# A minibinder for sarcosine oxidase subunit gamma

The binder covers a patch of strands and loops on sarcosine oxidase subunit gamma from Hyphomicrobiales, where nonpolar side chains lie among charged groups and exposed backbone. The binder is a 68-residue miniprotein. All structures and binding effects described here are computed predictions, not measurements.

Target sequence: MRSNALSPMRSSGTTAASATTLSILPDAAKLVFRGKTEAIEAAGAHFGVKPSLEACRFAAVGGRSVYWLGPDEWLFQAVNEDPIEVFGGMSVALQAQACSLVDVSHRSDGIAVAGPTAALVLNHGCPLDLSLKAFPVGMCTRTVLGKASLLLSRSEEHVFHVDVWRSFAPYVWQFLDEARSLS

Starting binder: MSVKEQLKEAFKKDYVEAVRFVQKYAKDDEKFREKFLVAYNEFLQSPEGEKKLKEKALKLIEEKEKEQ

This is the structural model for those sequences.
Amino acid sequence: MRSNALSPMRSSGTTAASATTLSILPDAAKLVFRGKTEAIEAAGAHFGVKPSLEACRFAAVGGRSVYWLGPDEWLFQAVNEDPIEVFGGMSVALQAQACSLVDVSHRSDGIAVAGPTAALVLNHGCPLDLSLKAFPVGMCTRTVLGKASLLLSRSEEHVFHVDVWRSFAPYVWQFLDEARSLS
Amino acid sequence: MSVKEQLKEAFKKDYVEAVRFVQKYAKDDEKFREKFLVAYNEFLQSPEGEKKLKEKALKLIEEKEKEQ
Repeated sequence: MRSNALSPMRSSGTTAASATTLSILPDAAKLVFRGKTEAIEAAGAHFGVKPSLEACRFAAVGGRSVYWLGPDEWLFQAVNEDPIEVFGGMSVALQAQACSLVDVSHRSDGIAVAGPTAALVLNHGCPLDLSLKAFPVGMCTRTVLGKASLLLSRSEEHVFHVDVWRSFAPYVWQFLDEARSLS
Repeated sequence: MSVKEQLKEAFKKDYVEAVRFVQKYAKDDEKFREKFLVAYNEFLQSPEGEKKLKEKALKLIEEKEKEQ
């Protein structure tokens, strides 16, 4: 019979000594949108979050967020919502718009990297300057962590979110877990 | 060795080092960083993006040096 030592809530003192915590983010509806300004503004109006037209920024209202991915591309995320319902509602709202909308909810996982050393831990495999001046709260960008391509965002001063293809999620988790033990 | 030569050498060896170089070079220049990051996002989505990223980074360095 396996002991309770494997429970996250019973982590050893070595886990408590780490200044960086890693956690799996809740399931979310995730939609990739492509379109021009009129269409993205209509999408945001329906979704209830005003999309950023400024490069490398995201906006959030409650459990919903919209991430800039490129000049004509955004990721819509709705935490703990049914992807079928979110996709359906958006599709109806955008039926008169020249745009594309793709449900990618099953393709990626979210990881939160939190704590005063989170930026240092990420910098073991990410080449970006992650200081608050260079990467303020509300910023997001595609980047790499080691061999994995991912979307990195800063939601709070000491909290980063990683959105990564599910096939790379175990690699990214292990990378970060090893990096935080060294930091 | 010039800044542009250093960047070209970094791209030959490892684009991760080239990105780190640009980040240090542009530490206090928000407009430079934003323009570079737009190109970086494009690079990560395209097999031809590394050439475009290198060209953009060199152009941004040239423009910045003219301002000084």

Each step makes one change to the running best, initially the starting binder. Residues belong to the binder unless marked as the target's.

## Step 1: Q45->G

Would Q45->G be predicted to disrupt binding? Yes, severely.

In the loop after helix 3, Q45 lies against target R142 and hydrogen-bonds to it. With glycine, the binder cannot be placed reliably. Losing those contacts, loosening the loop, or both may be responsible.

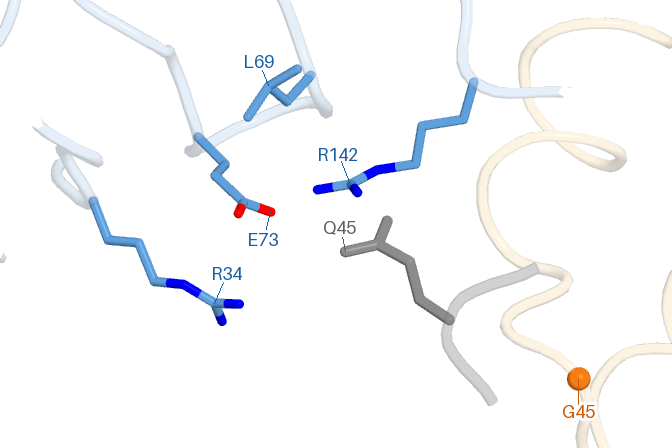
Q45->G, overlaid on the earlier design's pose near target R34, L69, E73 and R142, with the old side chain gray, the new one orange and target residues blue. Each close-up shows one of several predicted models, with close polar atoms joined by dashes; some don't hold up in repeat predictions, and the text doesn't count them.

## Step 2: R20->L

Does R20->L strengthen, weaken or preserve binding? It weakens it greatly, by the computed estimate.

R20, in helix 2, rests on target P127. Leucine could in principle cover a proline too, but the variant has no dependable binding position. Arginine's reach or polar tip may therefore matter.

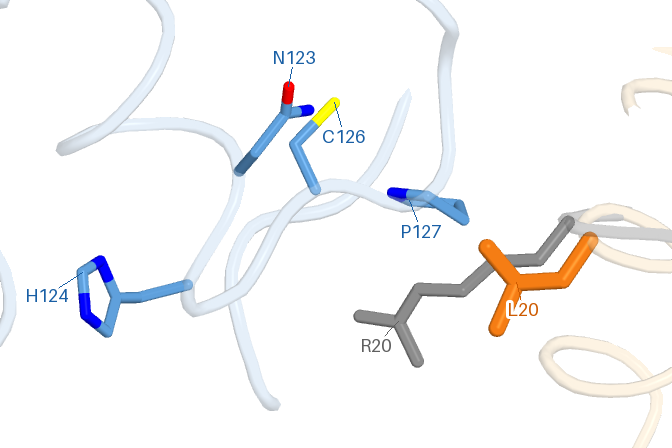
R20->L beside target N123, H124, C126 and P127.

## Step 3: R33->Y

Is R33->Y likely to strengthen binding? No, it is predicted to weaken it sharply.

R33, in helix 3, contacts target A134, while the tyrosine variant yields no trustworthy model of the complex. A rigid ring may fit this target loop less readily than a flexible chain.

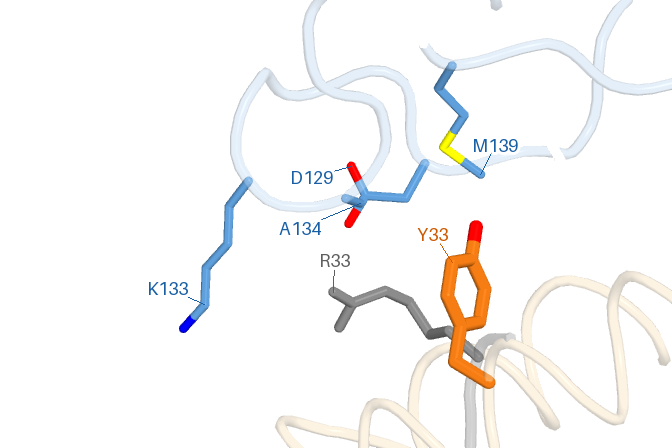
R33->Y near target D129, K133, A134 and M139.

## Step 4: V16->A

Does V16->A leave the target bound more firmly than the running best does? Yes, more firmly in the prediction, and the change is carried forward.

At this helix 2 position, alanine touches target P127 just as valine does, while R33 loses its packing against target A134. The smaller side chain may let the helix settle more comfortably, though the contacts alone do not explain the gain.

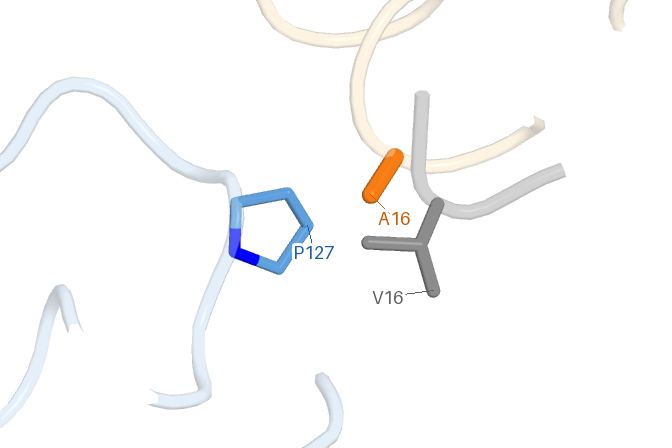
V16->A beside target P127.

## Step 5: L37->F

Is the L37->F variant predicted to be better, worse or tied? Far worse.

L37, in helix 3, sits against target C56, L128, M139 and T141, and phenylalanine meets the same residues. Elsewhere, R20 gains hydrogen bonds to the backbone of target C126 and P127, but V19 leaves target P127 and N41 loses its bond to the backbone of target L69. The ring may be too bulky for this largely nonpolar patch, shifting the binder.

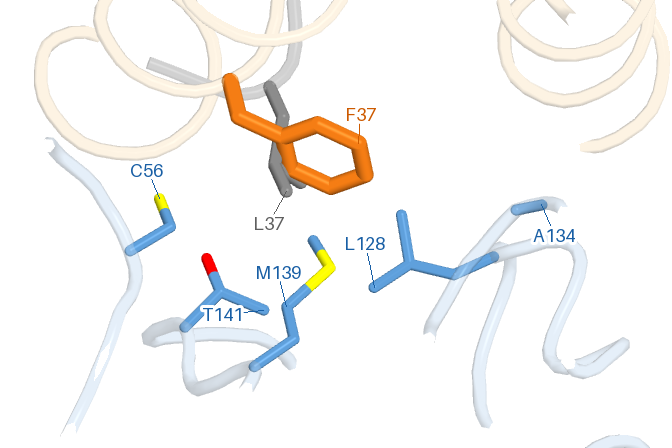
L37->F among target C56, L128, A134, M139 and T141.

## Step 6: V38->L

Would you expect V38->L to destabilise the complex? Yes, the modelled complex is much less stable.

V38, in helix 3, only grazes target A55 and C56. Leucine presses against target A55 and W68, and Q45 gains contact with target R142. These additions do not explain the loss, although crowding is possible. More contact need not mean a better fit.

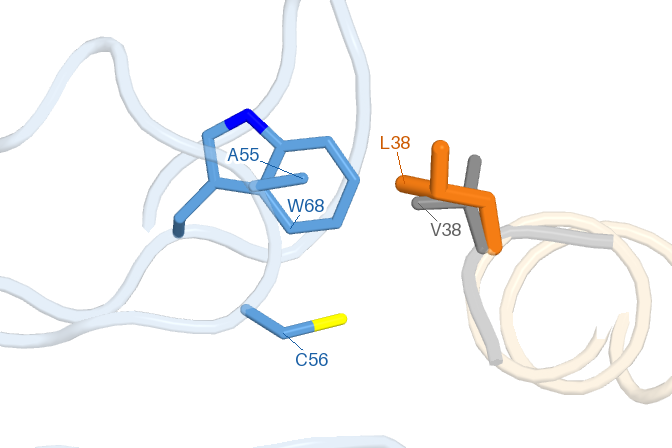
V38->L near target A55, C56 and W68.

## Step 7: N41->L

Would N41->L disrupt binding? Yes, predicted binding suffers badly.

From helix 3, N41 hydrogen-bonds to target T141 and to the backbone of target L69 and R142. Leucine leans on target W68 and R142, but its side chain cannot form those bonds, which probably leaves polar groups unpartnered. L37 and L44 also lose some packing.

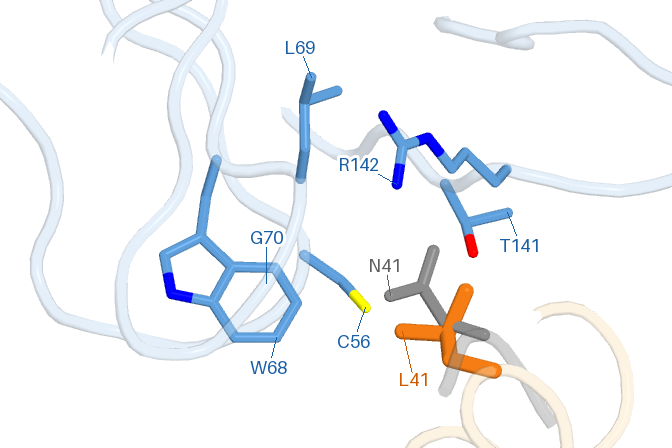
N41->L among target C56, W68, L69, G70, T141 and R142.

## Step 8: N41->Y

What is your best estimate for N41->Y: stronger, weaker or preserved binding? Much weaker, by the prediction.

With tyrosine, no convincing bound arrangement emerges. Its hydroxyl can form hydrogen bonds, but it sits beyond a large ring, probably too far out to replace asparagine's bonds to target L69, T141 and R142.

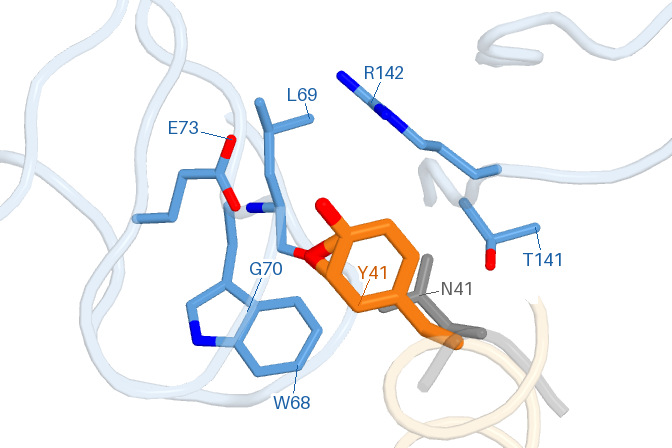
N41->Y near target W68, L69, G70, E73, T141 and R142.

## Step 9: L44->M

Is L44->M likely to strengthen binding? No, it is predicted to be about neutral, so the running best keeps leucine.

L44, in helix 3, lies across target R142, T143 and V144. Methionine keeps the first two contacts, and Q45 gains packing against target R142. This strand appears to tolerate another nonpolar side chain of similar size.

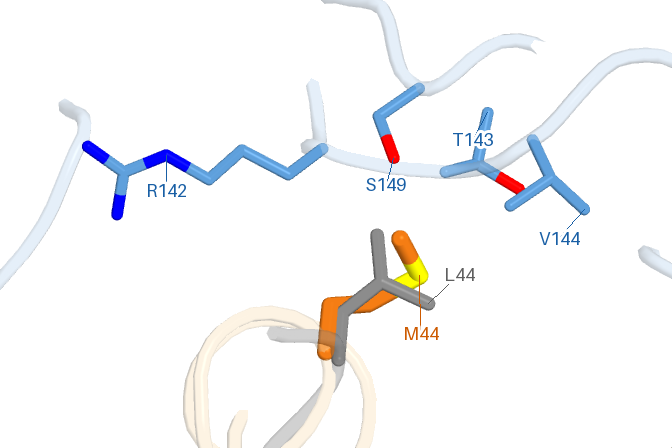
L44->M beside target R142, T143, V144 and S149.

## Step 10: Y40->E

Is the target held more firmly with Y40->E than by the running best? No, far less firmly, as computed.

Y40, in helix 3, covers target L128 and T143 and hydrogen-bonds to the latter. The glutamate variant's position on the target is uncertain. Removing the ring and putting a charge near a leucine are both plausible costs.

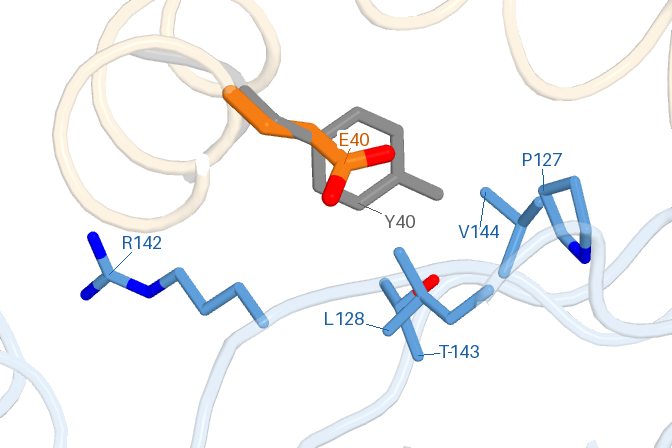
Y40->E near target P127, L128, R142, T143 and V144.

## Step 11: R33->H

Better, worse or a tie: which describes R33->H? Worse, in the prediction.

In the running best, R33 only brushes target K133 and A134. Histidine contacts target A134 and hydrogen-bonds to its backbone, so the contacts do not account for the decline. Together with tyrosine's result, it suggests that rings suit this position less than arginine does.

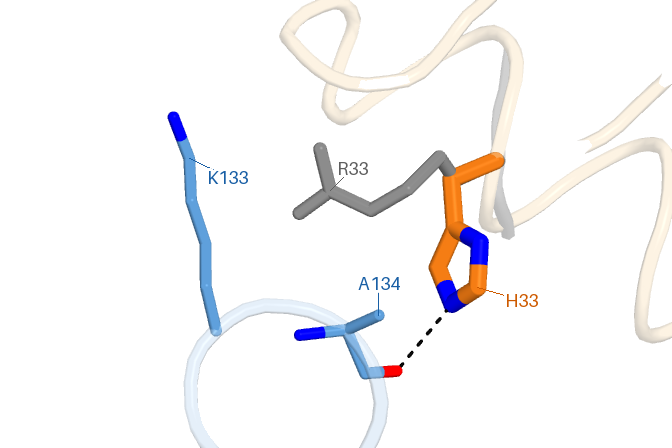
R33->H beside target K133 and A134.

## Step 12: D28->Y

Would you expect D28->Y to destabilise the complex? Yes, a large loss of stability is predicted.

D28, in the loop between helices 2 and 3, forms a salt bridge with target K133. Tyrosine still touches that lysine but carries no negative charge, suggesting that the charge pairing is what counts.

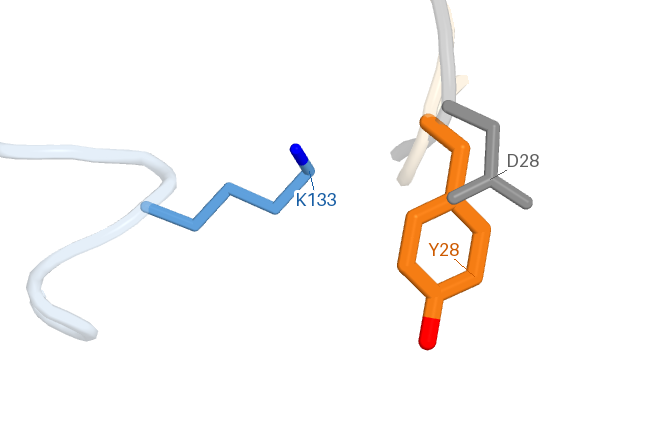
D28->Y beside target K133.

## Step 13: L44->V

Would L44->V disrupt binding? No, it enhances predicted binding, and joins V16->A in the running best.

Valine keeps leucine's contacts with target R142 and T143 and gives up target V144. Neighbouring Q45 gains packing against target R142 and S149, plus a hydrogen bond to the backbone of target T143. Methionine touches the same residues as valine without a benefit, so the shorter side chain may help by letting Q45 approach the strands.

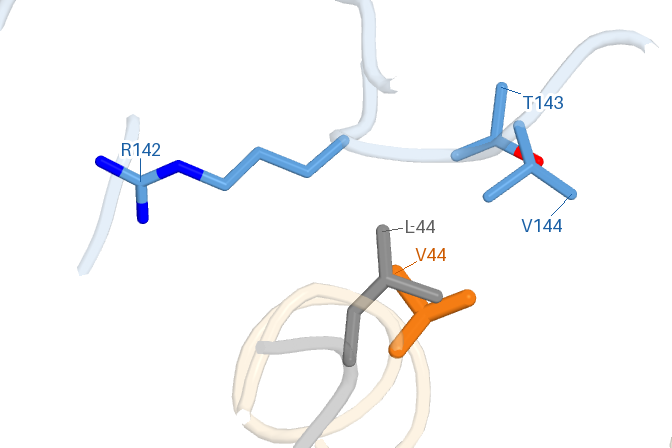
L44->V beside target R142, T143 and V144.

## Step 14: Q23->S

Does Q23->S strengthen, weaken or preserve binding? The computed estimate is a marked weakening.

Q23, in helix 2, lies along target L128 and D129 and hydrogen-bonds to the latter's backbone. Serine scarcely reaches target D129 and seems too short for the job. Q45 also loses its bonds to the backbone of target T143 and L150.

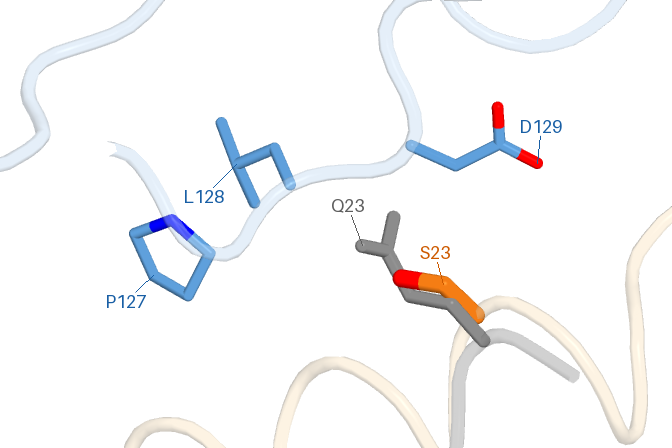
Q23->S near target P127, L128 and D129.

## Step 15: V44->A

Is V44->A likely to strengthen binding? No, it is predicted to weaken it.

Valine contacts target R142 and T143, whereas alanine makes no consistent contact. A16 also leaves target P127, and Q45 loses its bond to the backbone of target L150. Shortening apparently helps here only while the side chain still reaches the strand.

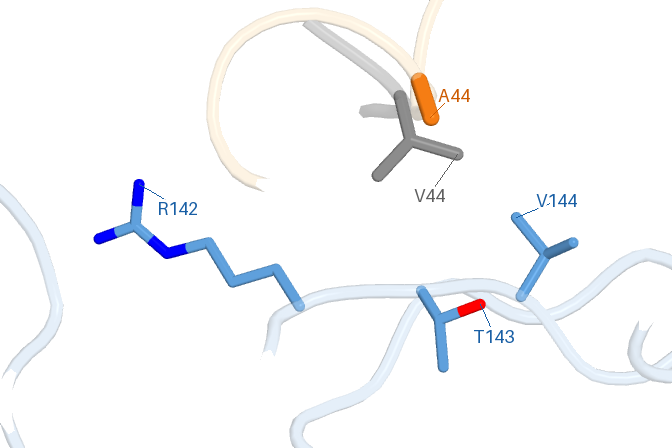
V44->A near target R142, T143 and V144.

## Step 16: N41->D

Does N41->D leave the target bound more firmly than the running best does? No, much less firmly in the model.

Aspartate keeps the hydrogen bonds to target T141 and R142 and adds a salt bridge to the latter. However, it loses contact with target C56 and the bond to the backbone of target L69, while packing shifts around V19 and L37. Unlike asparagine, its side chain cannot donate a hydrogen bond, which may outweigh the new charge pair.

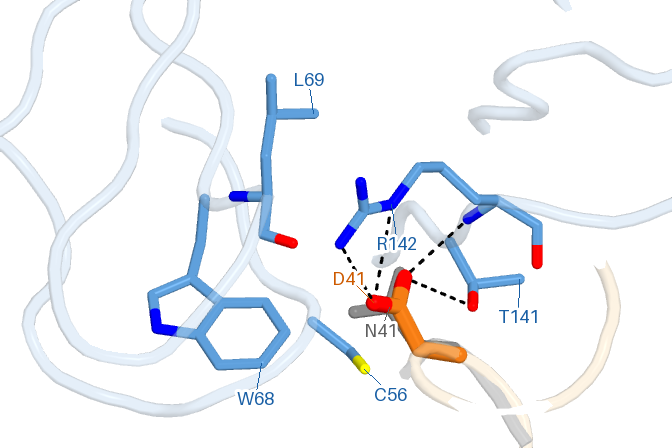
N41->D among target C56, W68, L69, T141 and R142.

## The best design

The overall best carries V16->A/L44->V. It is predicted to bind far better than the starting binder, with a confidently modelled interface.

Final sequence: MSVKEQLKEAFKKDYAEAVRFVQKYAKDDEKFREKFLVAYNEFVQSPEGEKKLKEKALKLIEEKEKEQ

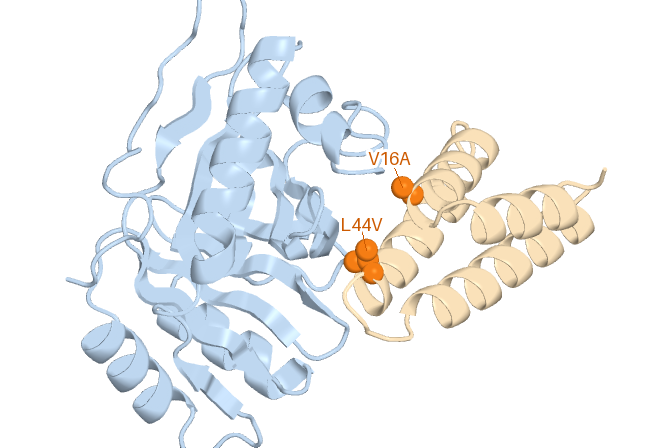
The final complex, with the target pale blue, the binder pale orange and the side chains changed by V16->A/L44->V as orange spheres.

## What this target wants from a binder

Along the loop from target P127 to D129, the predictions favor a small alanine at binder position 16, arginine at 20, and a glutamine at 23 long enough to reach the backbone. Near target K133, they favor a negative charge at 28 and arginine over a ring at 33.

On helix 3, they favor leucine at 37 against the nonpolar patch, valine at 38, and tyrosine at 40 for both packing and hydrogen bonding. Asparagine's compact, neutral amide outperforms every replacement tried at 41. Valine does best at 44, with glutamine at 45 bonding to the target's strands.

The predictions argue against extra bulk at 37 and 38, against replacing the polar residues at 23, 28, 41 and 45, and against trimming 44 until it no longer touches the target.